Mutating a minibinder against a bacterial DUF4406 domain-containing protein

Target sequence: MGTNTKKVYIAGKVTGLNYREAFTEFKKIEKDLIGQGYEVINPLEIVPSNNSWEDAMKICIRELTSCYAIYLLPNWHQSRGAKLEAHIASELGLEFTGEESCKNTILKIN

Starting binder, 85 residues: NRVSDAAAQEVKRKFKRVLLEAIETNEDLSPASKEILRLVVEDLGERLLADARQARNEQELKEVLQRYARRASVIIKAEASPDDQ

Backbone model:
């Protein structure tokens, strides 16, 4: 009971002058996933603000290993960190959710 | 109560055919990236086959195929996309 809630990790672009915009996008997805009954790992809420990229990624990867799925924001493919997380998620067999990045391939397979 | 091995093998073949075509026709991939991605598709194909052999019917086979196609498409997109500088 209570411990069977699936965790979803949100991955996307965070860098640059759009920190406020990134925070808004991650929070929007977090609220949506919580509404669907998931527990959410939001990297912007778990990483201290002054961490190096490497230290931030260590924290994020640790949390990712306990997740059921990764949610890919539309901009994920522009971020070195999110691309690394997607590769790890693939190797660990996590479910992929989020934007329609594979839509054309799925249509061809069907 | 599982699908035939022939059906599972056909799903693997369809996966490889579609994903290798996507790789070869992608203009955003360097030759080196295509080489790496061919190896990724081979590996995912073997993982797909293992899961497909456990499928109980055609619907579950379709779900396995879609799940792996989504994984492969994500990795291809990652490789085709340059990092922000």
């Amino acid at each position: 009971m209570g411990t069977n809630t699936k965790k979803v990790y949100i991955a996307g672009k965070v860098t640059g002058l759009n920190y406020r915009e990134a925070f808004t996008e991650f929070k929007k997805i977090e609220k949506d996933l919580i509404g669907q009954g998931y527990e959410v790992i939001n990297p912007l809420e778990i990483v201290p603000s002054n961490n190096s990229w490497e230290d931030a990624m260590k924290i994020c990867i640790r949390e990712l290993t306990s997740c059921y799925a990764i949610y890919l924001l539309p901009n994920w493919h522009q971020s070195r960190g999110a691309k690394l997380e997607a590769h790890i998620a693939s190797e660990l067999g996590l479910e992929f959710t989020g934007e329609e990045s594979c839509k054309n391939t799925i249509l061809k397979i069907n | 109560n599982r699908v035939s091995d022939a059906a599972a093998q056909e799903v693997k073949r369809k996966f490889k055919r579609v994903l290798l075509e996507a790789i070869e026709t992608n203009e955003d991939l360097s030759p080196a990236s295509k080489e790496i991605l061919r190896l990724v598709v081979e590996d995912l194909g073997e993982r797909l086959l293992a899961d497909a052999r456990q499928a109980r019917n055609e619907q579950e086979l379709k779900e396995v195929l879609q799940r792996y196609a989504r994984r492969a498409s994500v990795i291809i997109k990652a490789e085709a996309s340059p990092d922000d500088q």

The site on the DUF4406 domain-containing protein was largely helical. Target Leu72, Trp76 and Phe96 formed a hydrophobic patch, with Thr105 and Ile109 toward one end of the site and the basic Lys13, Arg80 and Lys83 toward the other. The binder's third helix made most of the contacts, joined by its first two helices and its C-terminal loop. Below, residues belong to the binder unless marked as the target's. All structures and binding outcomes here were computed, not measured.

1. The first variant had lysine in place of Arg70, asparagine in place of Ser81 and alanine in place of Asp83. Arg70 had hydrogen-bonded to the backbone of target Phe96 and Glu99, Ser81 to target His77, and Asp83 had formed a salt bridge with target Lys83. Predicted binding was far lower than for the starting design. No reliable pose emerged, and although disrupted polar contacts were a plausible cause, no single mutation could be blamed.

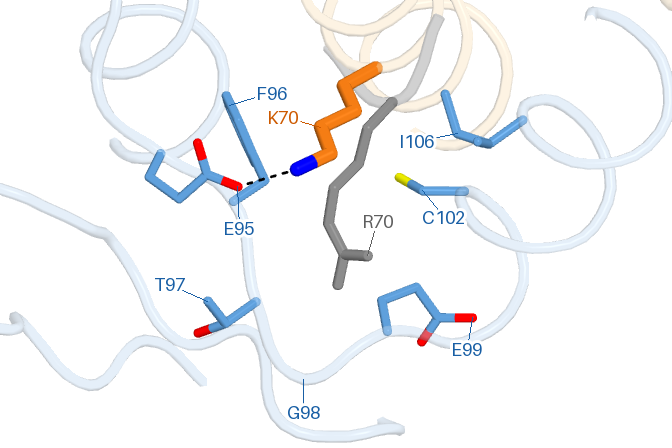
Lysine (orange) in place of Arg70 (gray), with target residues in blue, including Glu95, Phe96 and Glu99. Throughout, dashed lines are the polar contacts of just the one model drawn; the text goes by what most predictions agree on, which may be fewer bonds.

2. Tyrosine went in place of Arg71, which had hydrogen-bonded to the backbone of target Ser90 and rested against target Phe96. Modelled binding weakened relative to the running best, still the starting design. The variant could not be placed with confidence, but a rigid ring may have been unable to reproduce arginine's flexible reach to the backbone.

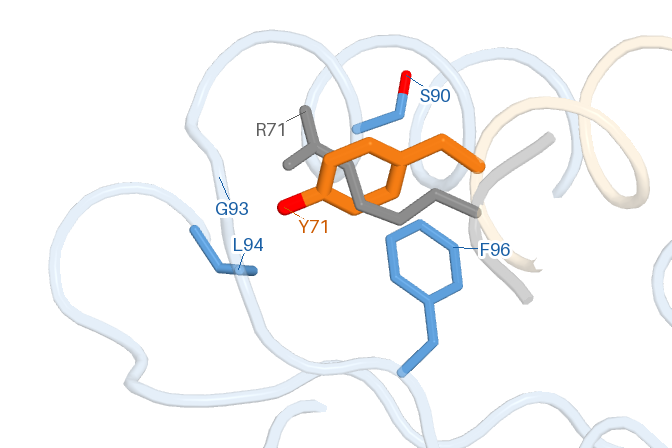
Tyrosine in place of Arg71, near target Ser90, Gly93 and Phe96.

3. Alanine was tried in place of Val74, which had touched target Leu72, Trp76 and Phe96. The prediction was roughly affinity-neutral, and the mutation was not kept. Ala74 still met both aromatic rings but no longer reached target Leu72, while Arg71 lost its hydrogen bond to target Ser90 and gained contact with target Gly93. A methyl group was apparently enough for this patch.

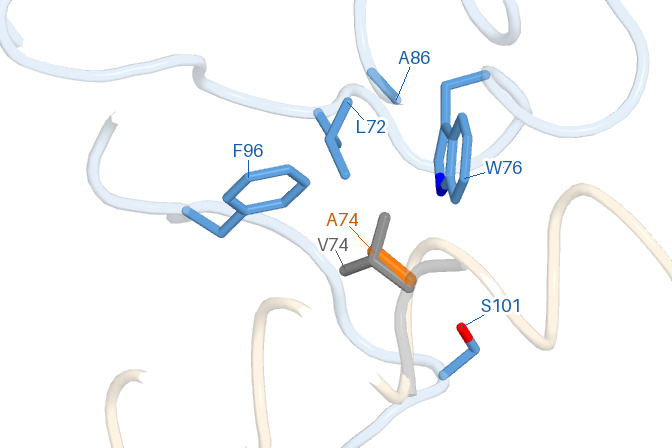
Alanine in place of Val74, near target Leu72, Trp76 and Phe96.

4. This variant carried phenylalanine in place of Ala78, which had sat against target Trp76 and Lys83. It was predicted to reduce affinity greatly and was set aside. No dependable pose was found. The likely difficulty was size, since a phenyl ring needs far more room than a methyl group where a helix lies close to its partner.

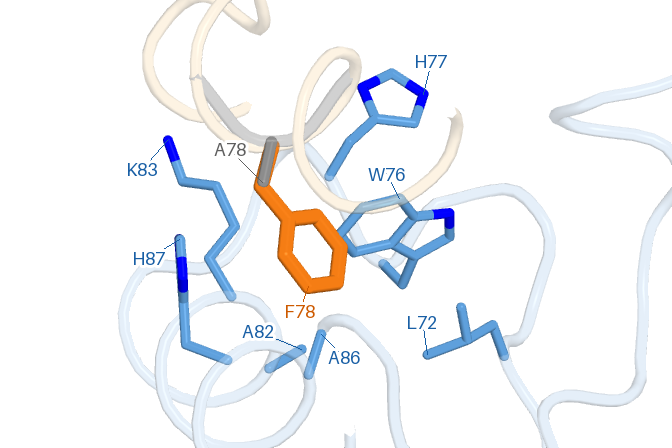
Phenylalanine in place of Ala78, laid onto the earlier design's pose near target Trp76, Lys83 and His87.

5. Methionine went in place of Lys14, a first-helix residue that had touched target Ile109 and hydrogen-bonded to its backbone. For computed binding, the mutation was harmful. Met14 kept the packing but lost the hydrogen bond. Elsewhere, Val18 gained contact with target Lys108, and Arg47 lost its salt bridge to target Glu91. Methionine resembles lysine in length but has no side-chain donor, which may explain the decline.

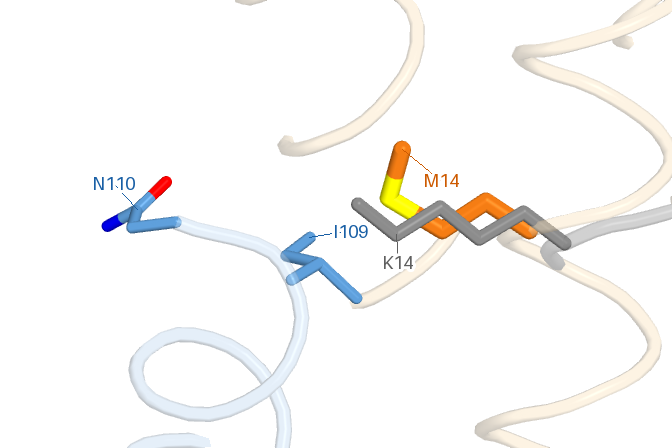
Methionine in place of Lys14, near target Ile109 and Asn110.

6. The third helix received glutamate in place of Gln59, leucine in place of Ala69 and alanine in place of Val74. Gln59 had made no lasting contact, Ala69 had grazed target Cys102, Thr105, Ile106 and Ile109, and Val74 had occupied the hydrophobic patch. What followed was a large predicted impairment, with the pose uncertain. Because Ala74 alone had been neutral, suspicion fell on the other mutations, perhaps on crowding by Leu69.

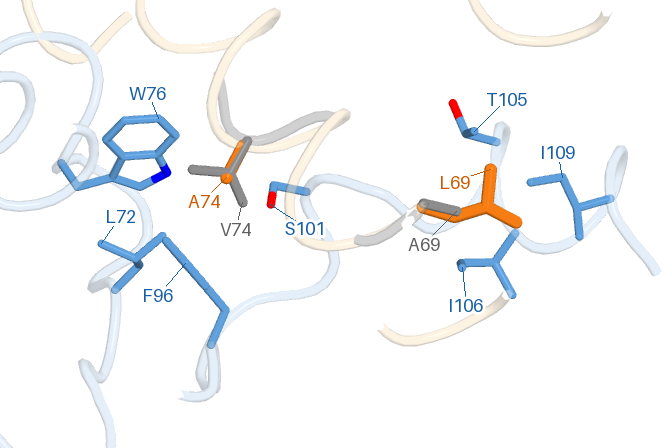
Alanine in place of Val74 and leucine in place of Ala69, laid onto the earlier pose near target Trp76, Phe96, Thr105 and Ile109.

7. Tryptophan was put in place of Arg70, which had lain against target Phe96 and Cys102 while making its hydrogen bonds to the target backbone. Expected binding was lower, and the starting design remained the running best. The model settled on no clear arrangement. A bulky indole with a single donor was probably a poor substitute for arginine's guanidinium group.

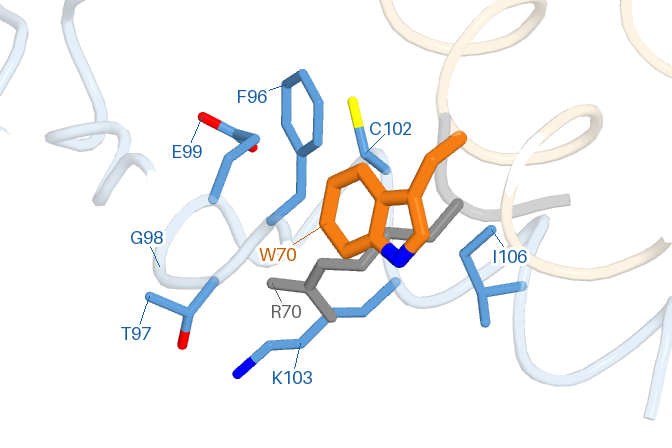
Tryptophan in place of Arg70, near target Phe96, Glu99 and Cys102.

8. Isoleucine went in place of Lys14, the hydrogen-bonding neighbor of target Ile109. Predicted binding weakened relative to the running best, and Ile14 made no persistent contact with the target. Together with the methionine result, this suggested that the position needed a long side chain with a polar tip, even beside a hydrophobic target residue.

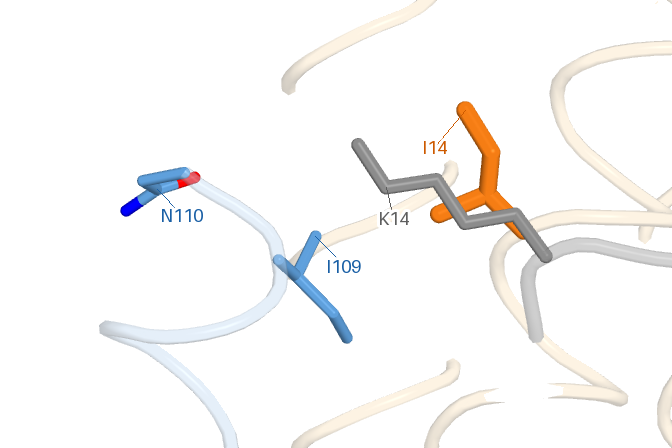
Isoleucine in place of Lys14, near target Ile109 and Asn110.

9. This variant combined leucine in place of Gln66, methionine in place of Ala69 and serine in place of Ala78. Gln66 had hydrogen-bonded to target Asn110, Ala69 had brushed the target's C-terminal helix, and Ala78 had met target Trp76 and Lys83. The prediction classed it as strongly affinity-reducing and offered no trustworthy pose. A lost hydrogen bond, added bulk at position 69 or added polarity at 78 could each have contributed.

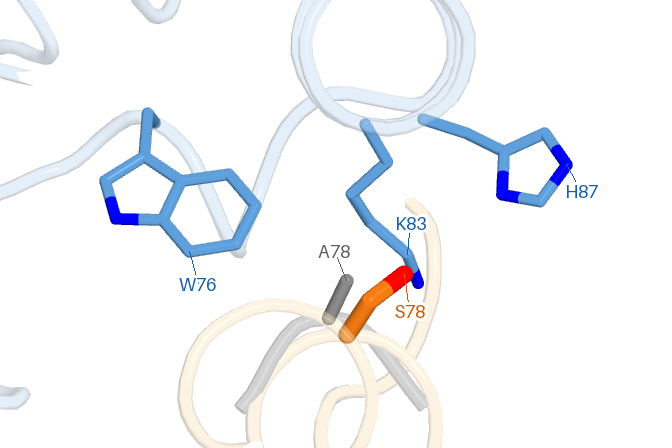
Serine in place of Ala78, near target Trp76, Lys83 and His87.

10. Leucine was tried in place of Arg71, which had spanned target Phe96 and the backbone of target Ser90. Computed affinity fell sharply, leaving the starting design as the running best. The binding geometry was unresolved. Leucine, like tyrosine, offered hydrophobic surface without a guanidinium group, so packing alone seemed insufficient here.

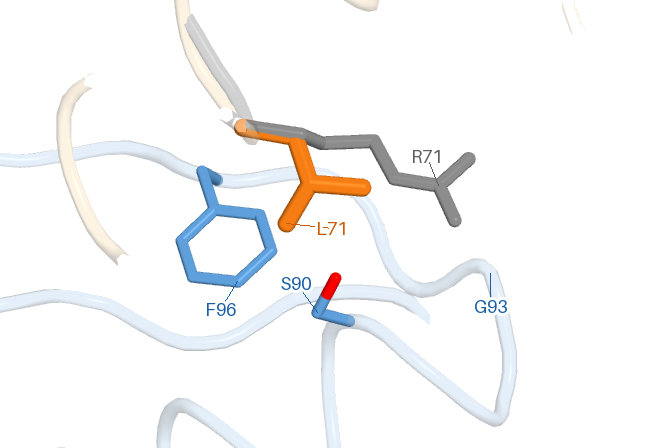
Leucine in place of Arg71, laid onto the earlier pose near target Ser90, Gly93 and Phe96.

11. The third helix received serine in place of Arg67, alanine in place of Val74 and leucine in place of Lys77. Arg67 had touched target Glu95, Val74 the hydrophobic patch, and Lys77 target Trp76 and His77. For predicted binding the combination was beneficial, and it became the running best. Ser67 hydrogen-bonded to target Glu95, which also gained a salt bridge with Arg70. Ala74 met target Trp76 and Phe96, and Leu77 kept the lysine's partners. The shorter serine may have opened a path for Arg70, and leucine may have suited the aromatic rings, but neither mutation was tested alone.

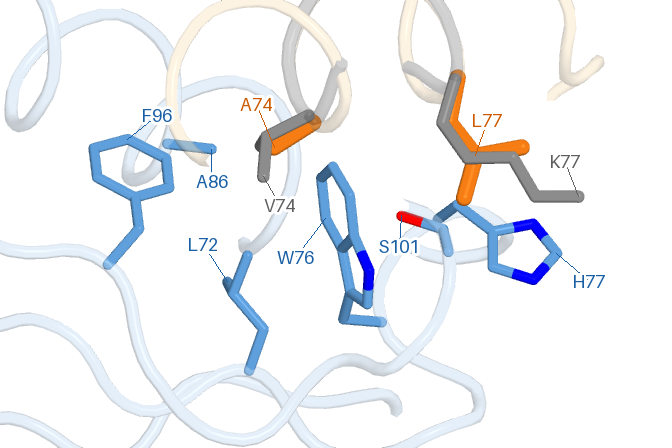
Alanine in place of Val74 and leucine in place of Lys77, near target Trp76, His77 and Phe96.

12. Serine went in place of Ala22, a first-helix residue with no regular target contact. What followed was a predicted enhancement of binding, and the mutation was carried forward. Ser22 did not engage the target either, so the contacts did not explain the gain.

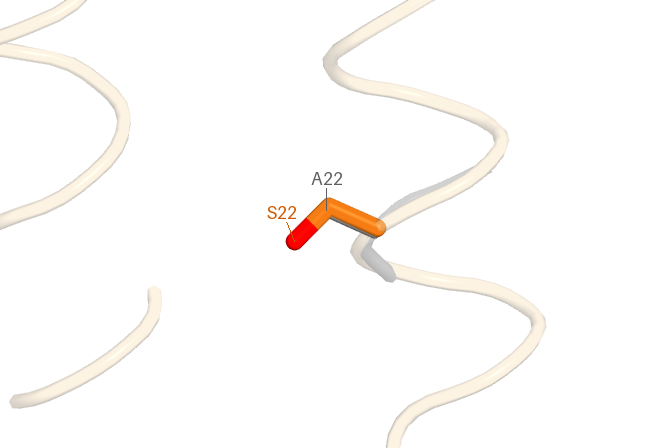
Serine in place of Ala22, with no target residue close enough to be drawn.

13. The next variant had alanine in place of Val11 in the first helix and tyrosine in place of Val40 in the second. Neither valine had consistently touched the target. Modelled binding was higher, and both mutations joined the running best. Tyr40 hydrogen-bonded to target Ser90, while Ala11 stayed out of contact. Ile75 gained packing with target Ala86, and Arg47 lost a hydrogen bond to the backbone of target Ser90. Tyrosine's longer reach was a plausible cause, though its effect could not be separated from that of Ala11.

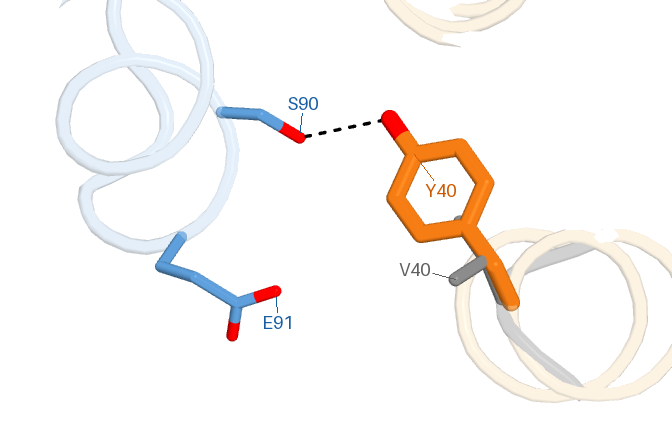
Tyrosine in place of Val40, near target Ser90 and Glu91.

14. Glutamate went in place of Leu19 and phenylalanine in place of Leu65. These leucines had rested on target Thr105 and Ile109, respectively. Predicted binding weakened greatly relative to the running best, and the pair was dropped. Neither new residue held a contact, Lys14 lost its hold on target Ile109, and Gln66 left target Ile106. The added charge, the larger ring or both may have loosened this end of the interface.

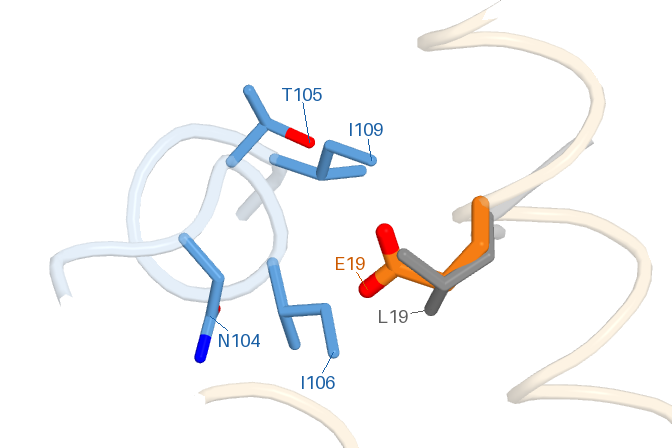
Glutamate in place of Leu19, near target Thr105, Ile106 and Ile109.

15. This variant had glutamate in place of Asp5, methionine in place of Leu19 and the original lysine in place of Leu77. Asp5 had lacked a stable target contact, Leu19 had touched target Thr105, and Leu77 target Trp76 and His77. The set was predicted to be strongly affinity-reducing and was not kept. Contact partners were unchanged and so gave no explanation. The result fitted a preference for leucine at 19, at 77 or at both, without isolating either.

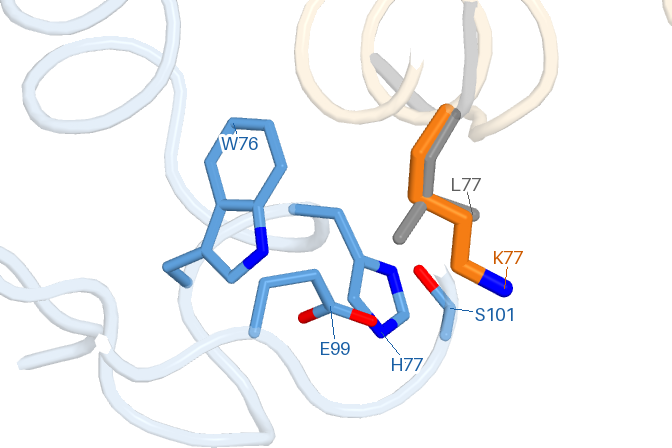
Lysine in place of Leu77, near target Trp76 and His77.

16. Serine went in place of Arg71 and asparagine in place of Asp84. Arg71 had contacted target Ser90, Gly93 and Phe96, while Asp84 had made a salt bridge with target Lys13 and a backbone hydrogen bond with target Gln78. The computed effect was affinity-reducing, so the running best stood. Ser71 touched only target Phe96 and Asn84 held no contact, although Arg47 regained its bond to the backbone of target Ser90. Lost reach at 71 and lost charge at 84 were both plausible causes.

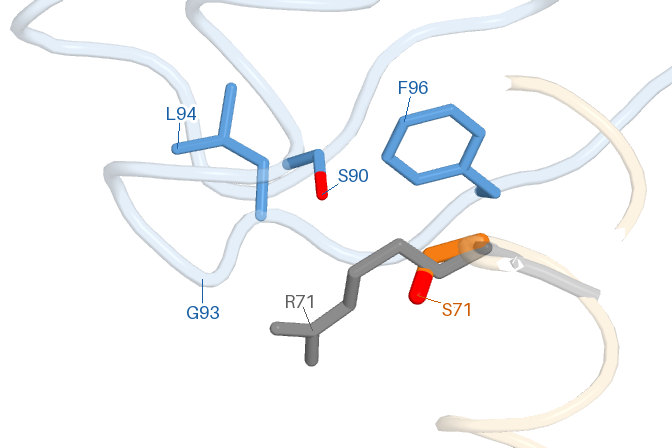
Serine in place of Arg71, near target Ser90, Gly93 and Phe96.

The overall best was variant 13, predicted to bind far better than the starting design. It carried Ala11, Ser22, Tyr40, Ser67, Ala74 and Leu77.

Final sequence: NRVSDAAAQEAKRKFKRVLLESIETNEDLSPASKEILRLYVEDLGERLLADARQARNEQELKEVLQSYARRASAIILAEASPDDQ

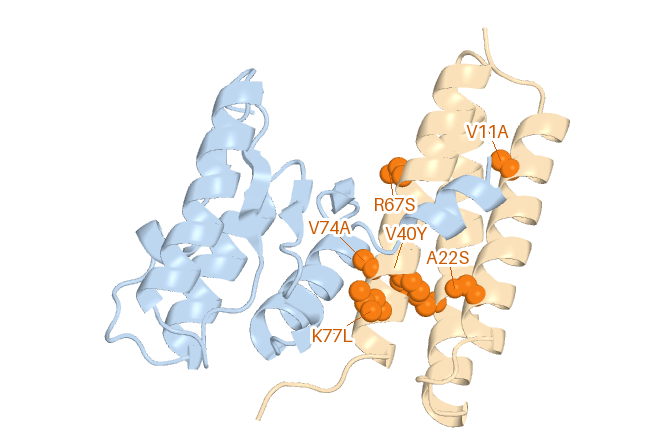
The final complex, with the target pale blue, the binder pale orange and the side chains that differ from the start as orange spheres.

Against this target, the predictions favored an interface carried by the third helix. Arginine was preferred at 70 and 71, where it reached the target backbone and, from 70, target Glu95. Small side chains suited 69 and 78, and alanine sufficed at 74 against target Trp76 and Phe96. Serine at 67, leucine at 77 and tyrosine at 40 belonged to favored combinations, while serine at 22 helped for no visible reason.

At the ends of the site, the predictions favored a long hydrogen-bond donor, lysine, at 14. Evidence from combined mutations also supported keeping Leu19, Leu65 and Gln66 by the target's C-terminal helix, Ser81 by target His77, and the acidic Asp83 and Asp84 opposite target Lys83 and Lys13. The changes to avoid were hydrophobic or aromatic replacements at 14, 70 and 71, a large ring at 78 and, less certainly, added bulk at 69 or loss of the loop's negative charges.